Scientist: The target is an ABC-type transport auxiliary lipoprotein component domain-containing protein from unclassified Candidatus Omnitrophota.

Target sequence: MKKNLFFITLSLIVLSGCGYTTRSAVSSSGSSIYVENFVNKIDIAKETSDEAVYYAYRPGMESDITRQIINRFIYDGNYLVTDAKNAHFLLKGQLVEFKREPLRYDANDNVIEYRLSLVTNIELDDNRQGSVVWQESNFAGESTYRTTDQYAKPENTAIKEAVDDLARRIVERTVENW

Starting minibinder: NKKRKKDKYKFYQEQLEENKKFFEEKFGYYYDDDEIQDMINSGNYDDDDDDDEYNILKSALKFLKQVLKVIKKLKKQL

The predicted pose of the binder on its target:
């Protein structure tokens, strides 16, 4: 009898936890969200600077950002991720910069550490009213990586980390009070 | 200053190679810019997934053309 009662109690706790998290996210926000594919707006035609900042683009980076934002909303659970037709809110974004900036130099003026930045403009729209809830300009995610020694990492790994950092920050901004 | 321009030239050569690699993986061989544009324009992009692919291909081609211009400009300065 104790084992059966324990299993029933544990099952109720698990179901309540899962149900509460799912219901709480839907109930507390009362809302659904669609994440539009981010639009690539990176333009390096104005690259004229002798500065050490390097501007680039990786094909599909805007889709990777969109996918990670969706994954983060699913894990976060405050909004139901749904299609564009049925979503109460639309999250829109433009990828405007991907840049590499030196952070540290060795004695010979060689860069030994970089910062990667993904810079976006983002907007949350109320799809039922056709109005803008909020906008953020120059909203960035970042990572750093070393180029040498035992702590060096591939730039592609650092890019994935910057995408993840950006997605986390966007979801945090979206679930904040407006 | 001269070292920075050489470093930028190397950086954009690497960007050029990364973009060429992307197009080689997509089309099986690297074609010139006009051929890639024609291939992009002739594709069927009616599905939602095809729309995403079309926009990525356009973005990649635009960036490739910009990188080539930057490389040419930097080469004149070196």
């Amino acid at each position: 009898m104790k084992k059966n009662l324990f299993f029933i109690t544990l099952s109720l706790i698990v179901l309540s936890g899962c149900g509460y998290t799912t219901r709480s996210a839907v109930s507390s926000s009362g809302s659904s969200i669609y994440v539009e594919n981010f639009v690539n707006k990176i333009d390096i035609a104005k690259e004229t600077s002798d500065e050490a900042v390097y501007y680039a683009y990786r094909p599909g980076m805007e889709s990777d950002i969109t996918r990670q934002i969706i994954n983060r909303f699913i894990y976060d659970g405050n909004y139901l991720v749904t299609d564009a037709k049925n979503a109460h809110f639309l999250l829109k974004g433009q990828l405007v910069e991907f840049k590499r900036e030196p952070l540290r130099y060795d004695a010979n003026d060689n860069v030994i550490e970089y910062r990667l930045s993904l810079v976006t403009n983002i907007e949350l729209d109320d799809n039922r009213q056709g109005s803008v809830v909020w906008q953020e300009s120059n909203f960035a995610g970042e990572s750093t990586y070393r180029t040498t020694d035992q702590y060096a990492k591939p730039e592609n790994t650092a890019i994935k980390e910057a995408v993840d950092d950006l997605a986390r920050r966007i979801v945090e901004r979206t679930v904040e009070n407006w | 200053n001269k070292k920075r321009k050489k470093d930028k030239y190397k950086f954009y050569q690497e960007q050029l190679e990364e973009n060429k690699k992307f197009f080689e993986e997509k089309f099986g061989y690297y074609y010139d810019d006009d051929e890639i544009q024609d291939m992009i324009n002739s594709g069927n992009y009616d599905d939602d997934d095809d729309d995403d692919e079309y926009n990525i291909l356009k973005s990649a081609l635009k960036f490739l053309k910009q990188v080539l211009k930057v490389i040419k400009k930097l080469k004149k300065q070196l």

Colleague: Every structure and binding effect here is computed, not measured.

Scientist: What do the binder swaps p.Phe22Tyr and p.Asp52Leu do?

Colleague: They are predicted to impair binding severely. Tyr22 still rests on target Pro59, but leucine cannot make Asp52's hydrogen bond to target Asn37. The binder also shifts, breaking Lys8's salt bridge to target Glu47.

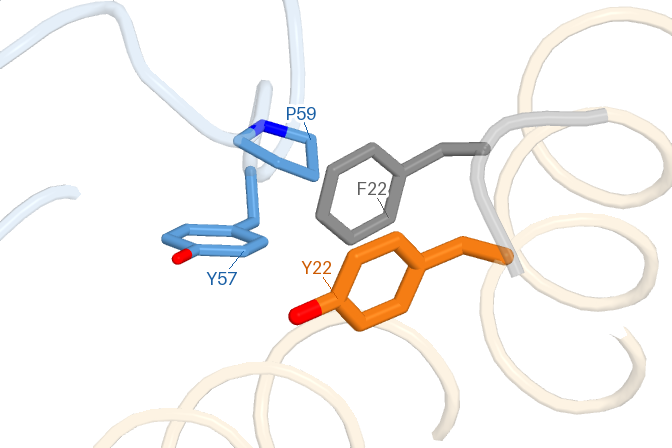
Position 22 in p.Phe22Tyr, with the old side chain gray, the new one orange, and target Tyr57 and Pro59 blue. Throughout, dashed lines are the polar contacts of just the one model drawn; the text counts only contacts that most of the models share.

Scientist: And p.Lys3Asn with p.Ile56His?

Colleague: That pair is predicted to be very damaging. Shorter Asn3 loses lysine's hydrogen bond to the backbone of target Asp109. His56 trades packing on target Pro59 and Gly60 for a hydrogen bond to target Ser63. Either loss could matter.

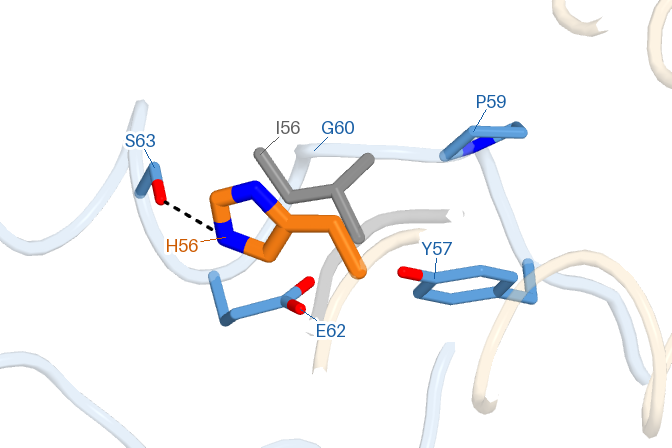
p.Ile56His beside target Pro59, Gly60 and Ser63.

Scientist: What about p.Arg4His with p.Tyr12Lys?

Colleague: These are predicted to impair binding greatly. Arg4 lies along target Asp50 to Ala52, while Tyr12 hydrogen-bonds to target Glu47 and the Tyr55 backbone. The variant cannot be placed reliably, so its contacts are unknown.

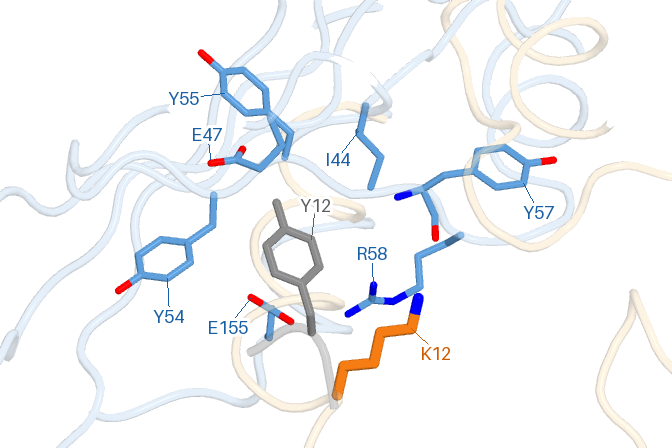
p.Tyr12Lys overlaid on the earlier pose, near target Glu47 and Tyr55.

Scientist: Suppose p.Tyr12Lys comes with p.Lys3Arg instead?

Colleague: This too is predicted to be severely damaging, with the pose again uncertain. The shared swap suggests that lysine's charge cannot replace tyrosine's ring and hydroxyl beside target Glu47, though it never appears alone.

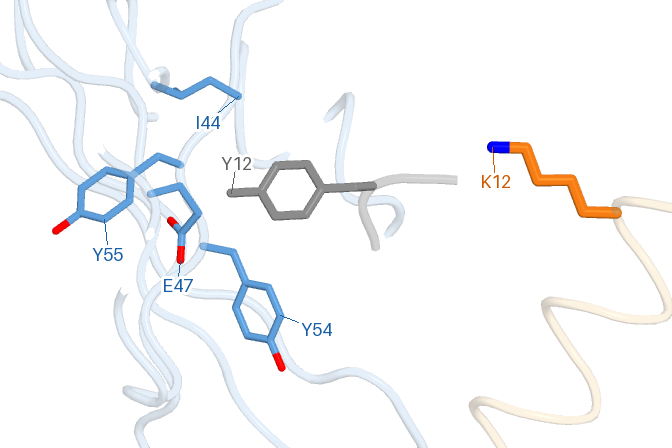
p.Tyr12Lys superimposed on the earlier pose, with target Ile44, Glu47, Tyr54 and Tyr55.

Scientist: How do p.Ile56Val and p.Lys73Glu fare?

Colleague: They are predicted to be tolerated, with no clear gain, so the starting design remains the incumbent. Valine preserves the nonpolar contact with target Pro59 and Gly60. Lys73 only grazes the target, and Glu73 makes no lasting contact.

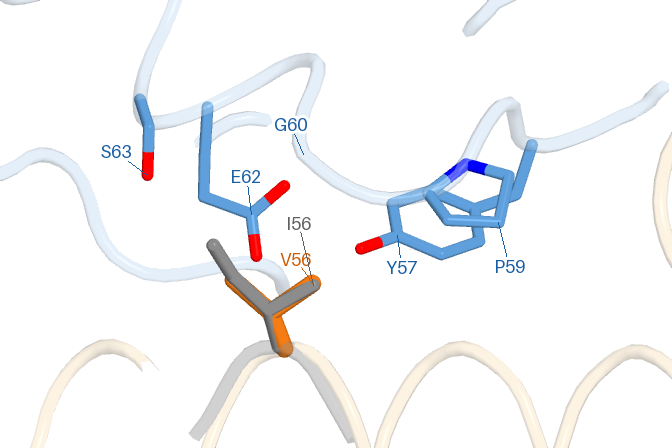
p.Ile56Val near target Pro59 and Gly60.

Scientist: What happens with p.Arg4Leu and p.Glu18Ile?

Colleague: The pair is predicted to improve binding, and both swaps enter the incumbent. Leu4 gives up arginine's hydrogen bond but still packs along target Asp50 to Ala52. Ile18 meets target Arg58, where glutamate had no stable contact. Nonpolar packing may help at either site.

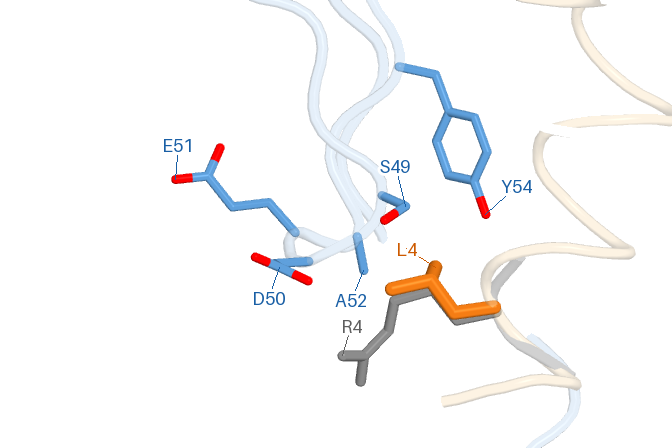
p.Arg4Leu alongside target Asp50, Glu51 and Ala52.

Scientist: And p.Asp52Glu with p.Leu64Met?

Colleague: They are predicted to be advantageous, and both are carried forward. The longer Glu52 hydrogen-bonds to target Ser63 instead of Asn37, while position 64 stays off the interface. Binder Phe11 and Asn19 also gain contacts with target Tyr55 and Tyr57, respectively, so the benefit may be indirect.

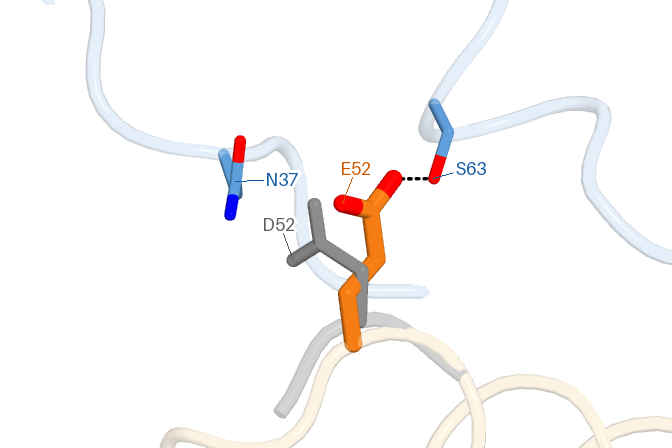
p.Asp52Glu with target Asn37 and Ser63.

Scientist: What follows from p.Lys8Ile and p.Glu52Thr?

Colleague: They are predicted to impair binding. Lys8 forms a salt bridge with target Glu47 and hydrogen-bonds to the backbone of target Thr48, Glu51 and Val53. Isoleucine offers only packing, a plausible cost in this acidic loop. Thr52 switches back to target Asn37.

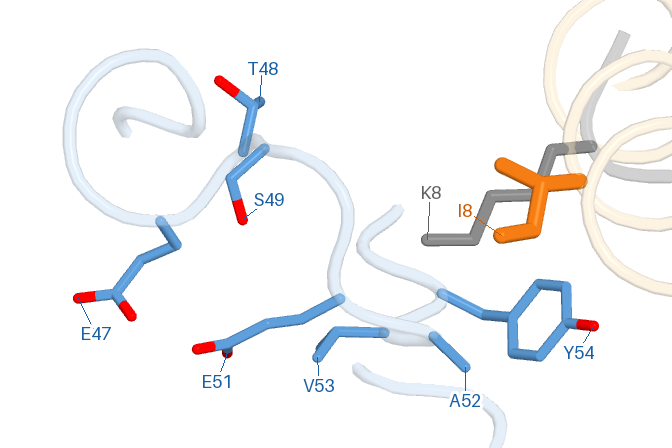
p.Lys8Ile amid target Glu47, Thr48, Glu51, Val53 and Tyr54.

Scientist: How about p.Leu4Ser with p.Ala60Ile?

Colleague: This variant is predicted to be damaging. Ile60 reaches target Pro59 better than alanine does, but little Ser4 gives up leucine's packing along target Asp50 to Ala52. Neighboring Lys3 loses its hydrogen bonds too, suggesting that this end of the helix loosens.

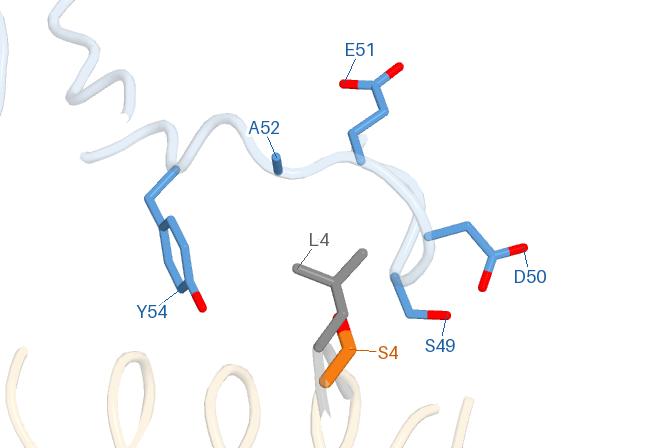
p.Leu4Ser near target Asp50, Glu51 and Ala52.

Scientist: And p.Phe22Val with p.Ala60Gln?

Colleague: Their predicted effect on binding is about neutral, and the incumbent stays. Val22 still touches target Pro59, and Gln60 now packs there too. That contact apparently does not require an aromatic ring, at least in this pairing.

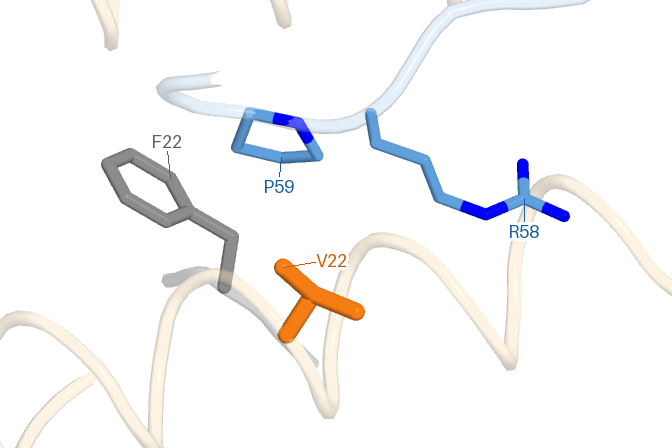
p.Phe22Val by target Arg58 and Pro59, with the old binder overlaid on the new pose.

Scientist: What do p.Asp48Met and p.Ser59Glu do?

Colleague: They are predicted to impair binding. Met48 loses a marginal contact with target Val39. Glu59 keeps serine's hydrogen bond to target Asn40 and its packing on Tyr57, but binder Gln66 loses its hydrogen bond to target Asp43. Added bulk or charge may disturb this acidic neighborhood.

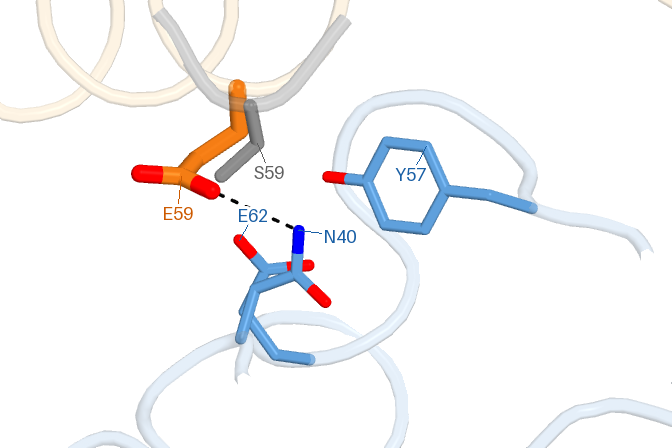
p.Ser59Glu beside target Asn40, Tyr57 and Glu62.

Scientist: What about p.Lys8Asn with p.Ser59His?

Colleague: Together they are predicted to be highly damaging. Asn8 hydrogen-bonds to target Tyr54 but gives up lysine's salt bridge and backbone bonds, probably being too short and uncharged. His59 hydrogen-bonds to target Glu62 rather than Asn40.

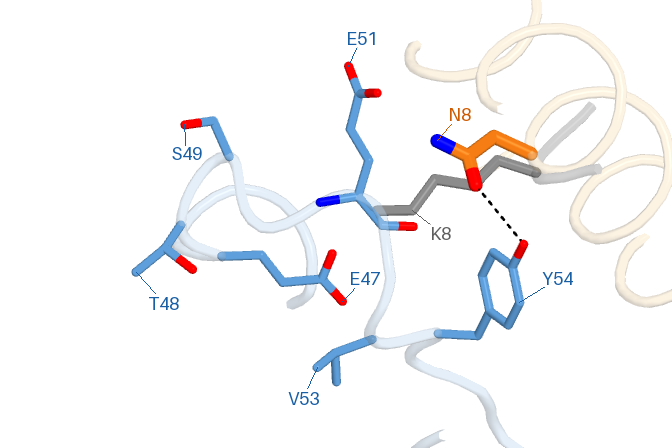
p.Lys8Asn with target Glu47, Thr48, Glu51, Val53 and Tyr54.

Scientist: And p.Gln15Arg with p.Ile56Val?

Colleague: These are predicted to impair binding sharply. Arg15 exchanges packing on target Ala56 for a salt bridge to target Glu155, while binder Ile18 loses target Arg58. Val56 keeps its contacts and was tolerated in an earlier pairing, so suspicion falls on arginine.

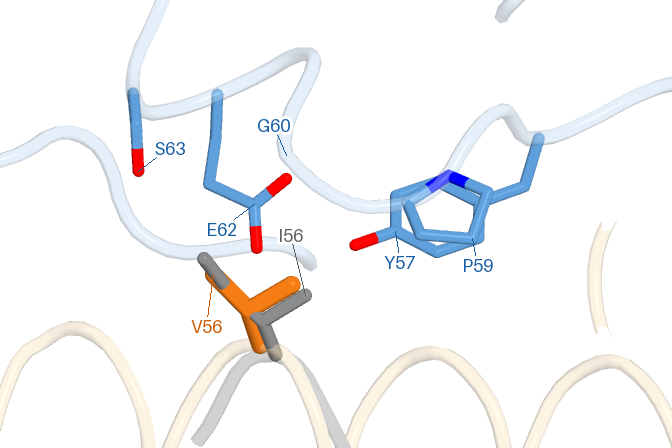
p.Ile56Val with target Tyr57, Pro59 and Gly60.

Scientist: How do p.Leu4Gln and p.Phe63Lys fare?

Colleague: They are predicted to be very damaging. Phe63 sits against target Ile44, Ala56 and Tyr57, a largely nonpolar patch that probably suits a charge poorly. Lys63 keeps Tyr57 but otherwise turns to target Ile42. Gln4 replaces leucine's packing with a hydrogen bond to the backbone of target Glu51.

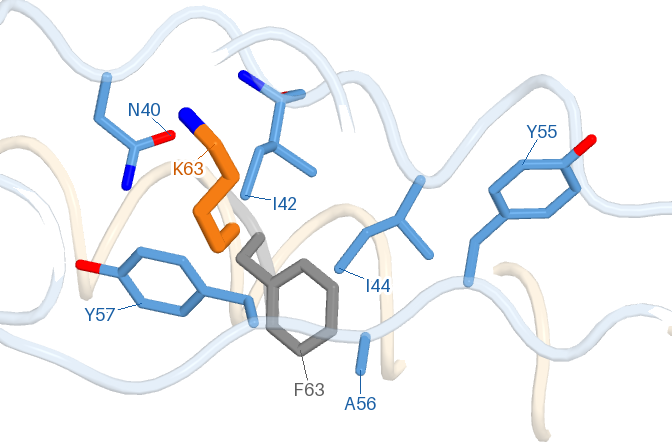
p.Phe63Lys among target Ile42, Ile44, Ala56 and Tyr57.

Scientist: What about p.Asp48Glu and p.Ser59Asn?

Colleague: The pair is predicted to impair binding. Glu48 makes no lasting contact. Asn59 still packs on target Asn40 and Tyr57, but its hydrogen bond moves from Asn40 to target Glu62. Serine's small size may matter, since every larger replacement accompanies a setback, though always with another swap.

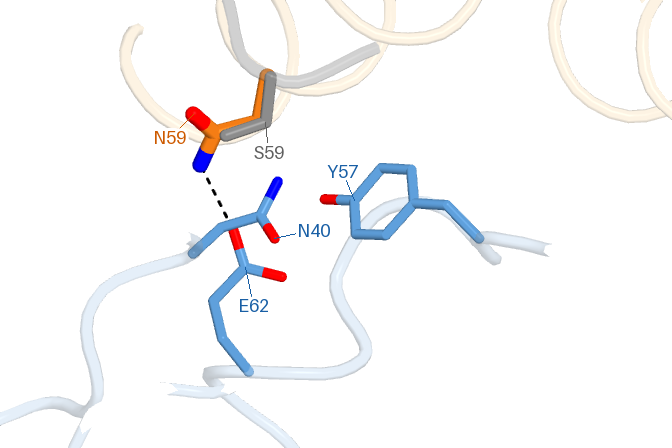
p.Ser59Asn near target Asn40, Tyr57 and Glu62.

Scientist: And p.Lys3Asn with p.Ala60Glu?

Colleague: That is predicted to be severely damaging. Asn3 again loses its hold, here on the backbone of target Asn108 and Asp109. Glu60 packs on target Tyr57 and Pro59, but binder Asn19 loses both. Shortening Lys3 is a recurring suspect, although glutamate may contribute.

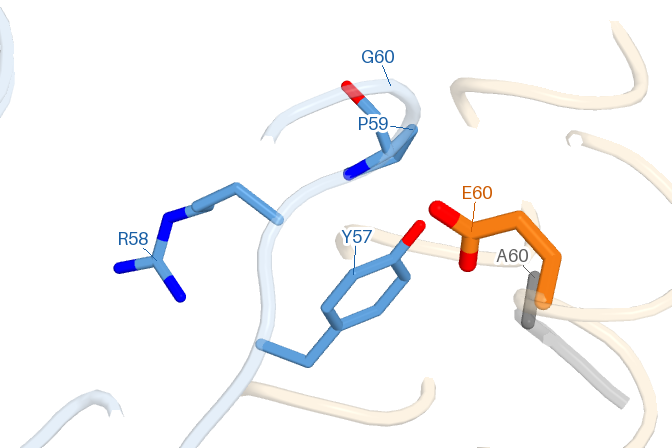
p.Ala60Glu beside target Tyr57 and Pro59.

Scientist: What happens with p.Phe22Tyr and p.Gly43Val?

Colleague: They are predicted to improve binding, and both join the incumbent. Tyr22 packs on target Pro59 as phenylalanine does, and loop position 43 has no stable target contact either way, so the contacts do not explain the gain. It does hint that p.Asp52Leu was the liability in the first variant.

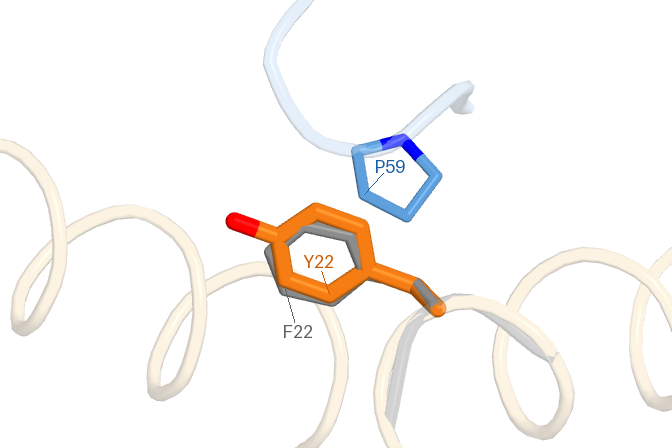
p.Phe22Tyr at target Pro59, with the old binder superimposed on the new pose.

Scientist: Which design is best overall?

Colleague: That last variant, carrying p.Arg4Leu, p.Glu18Ile, p.Phe22Tyr, p.Gly43Val, p.Asp52Glu and p.Leu64Met. It is predicted to bind far better than the start, and its interface is modelled with confidence.

Final sequence: NKKLKKDKYKFYQEQLEINKKYFEEKFGYYYDDDEIQDMINSVNYDDDDDDEEYNILKSALKFMKQVLKVIKKLKKQL

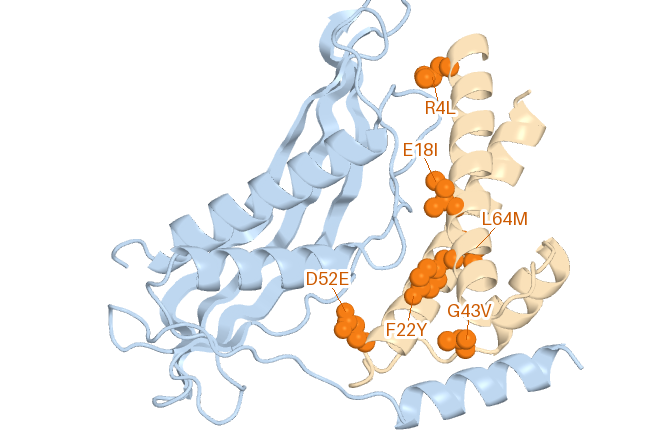
The final complex, with the target pale blue, the binder pale orange and the changed side chains as orange spheres.

Scientist: So what does this target want from a binder?

Colleague: The predictions favor gripping its long loop with the first and third helices, although paired swaps leave individual credit uncertain. On the first helix, they favor lysine at 3 and 8 for reach and hydrogen bonding, with Lys8 and Tyr12 both engaging target Glu47. Leu4 packs along target Asp50 to Ala52, Phe11 against target Tyr54, and Ile18 against target Arg58.

Around target Pro59, they favor nonpolar surface from binder positions 22 and 56. The third helix also supplies polar Glu52 for target Ser63, small Ser59 for target Asn40, aromatic Phe63 for target Ile44, Ala56 and Tyr57, and Gln66 for target Asp43.

They disfavor shortening either lysine, enlarging Ser59, putting a positive charge at 12, 15 or 63, and trading nonpolar packing at 4 or 56 for a hydrogen bond.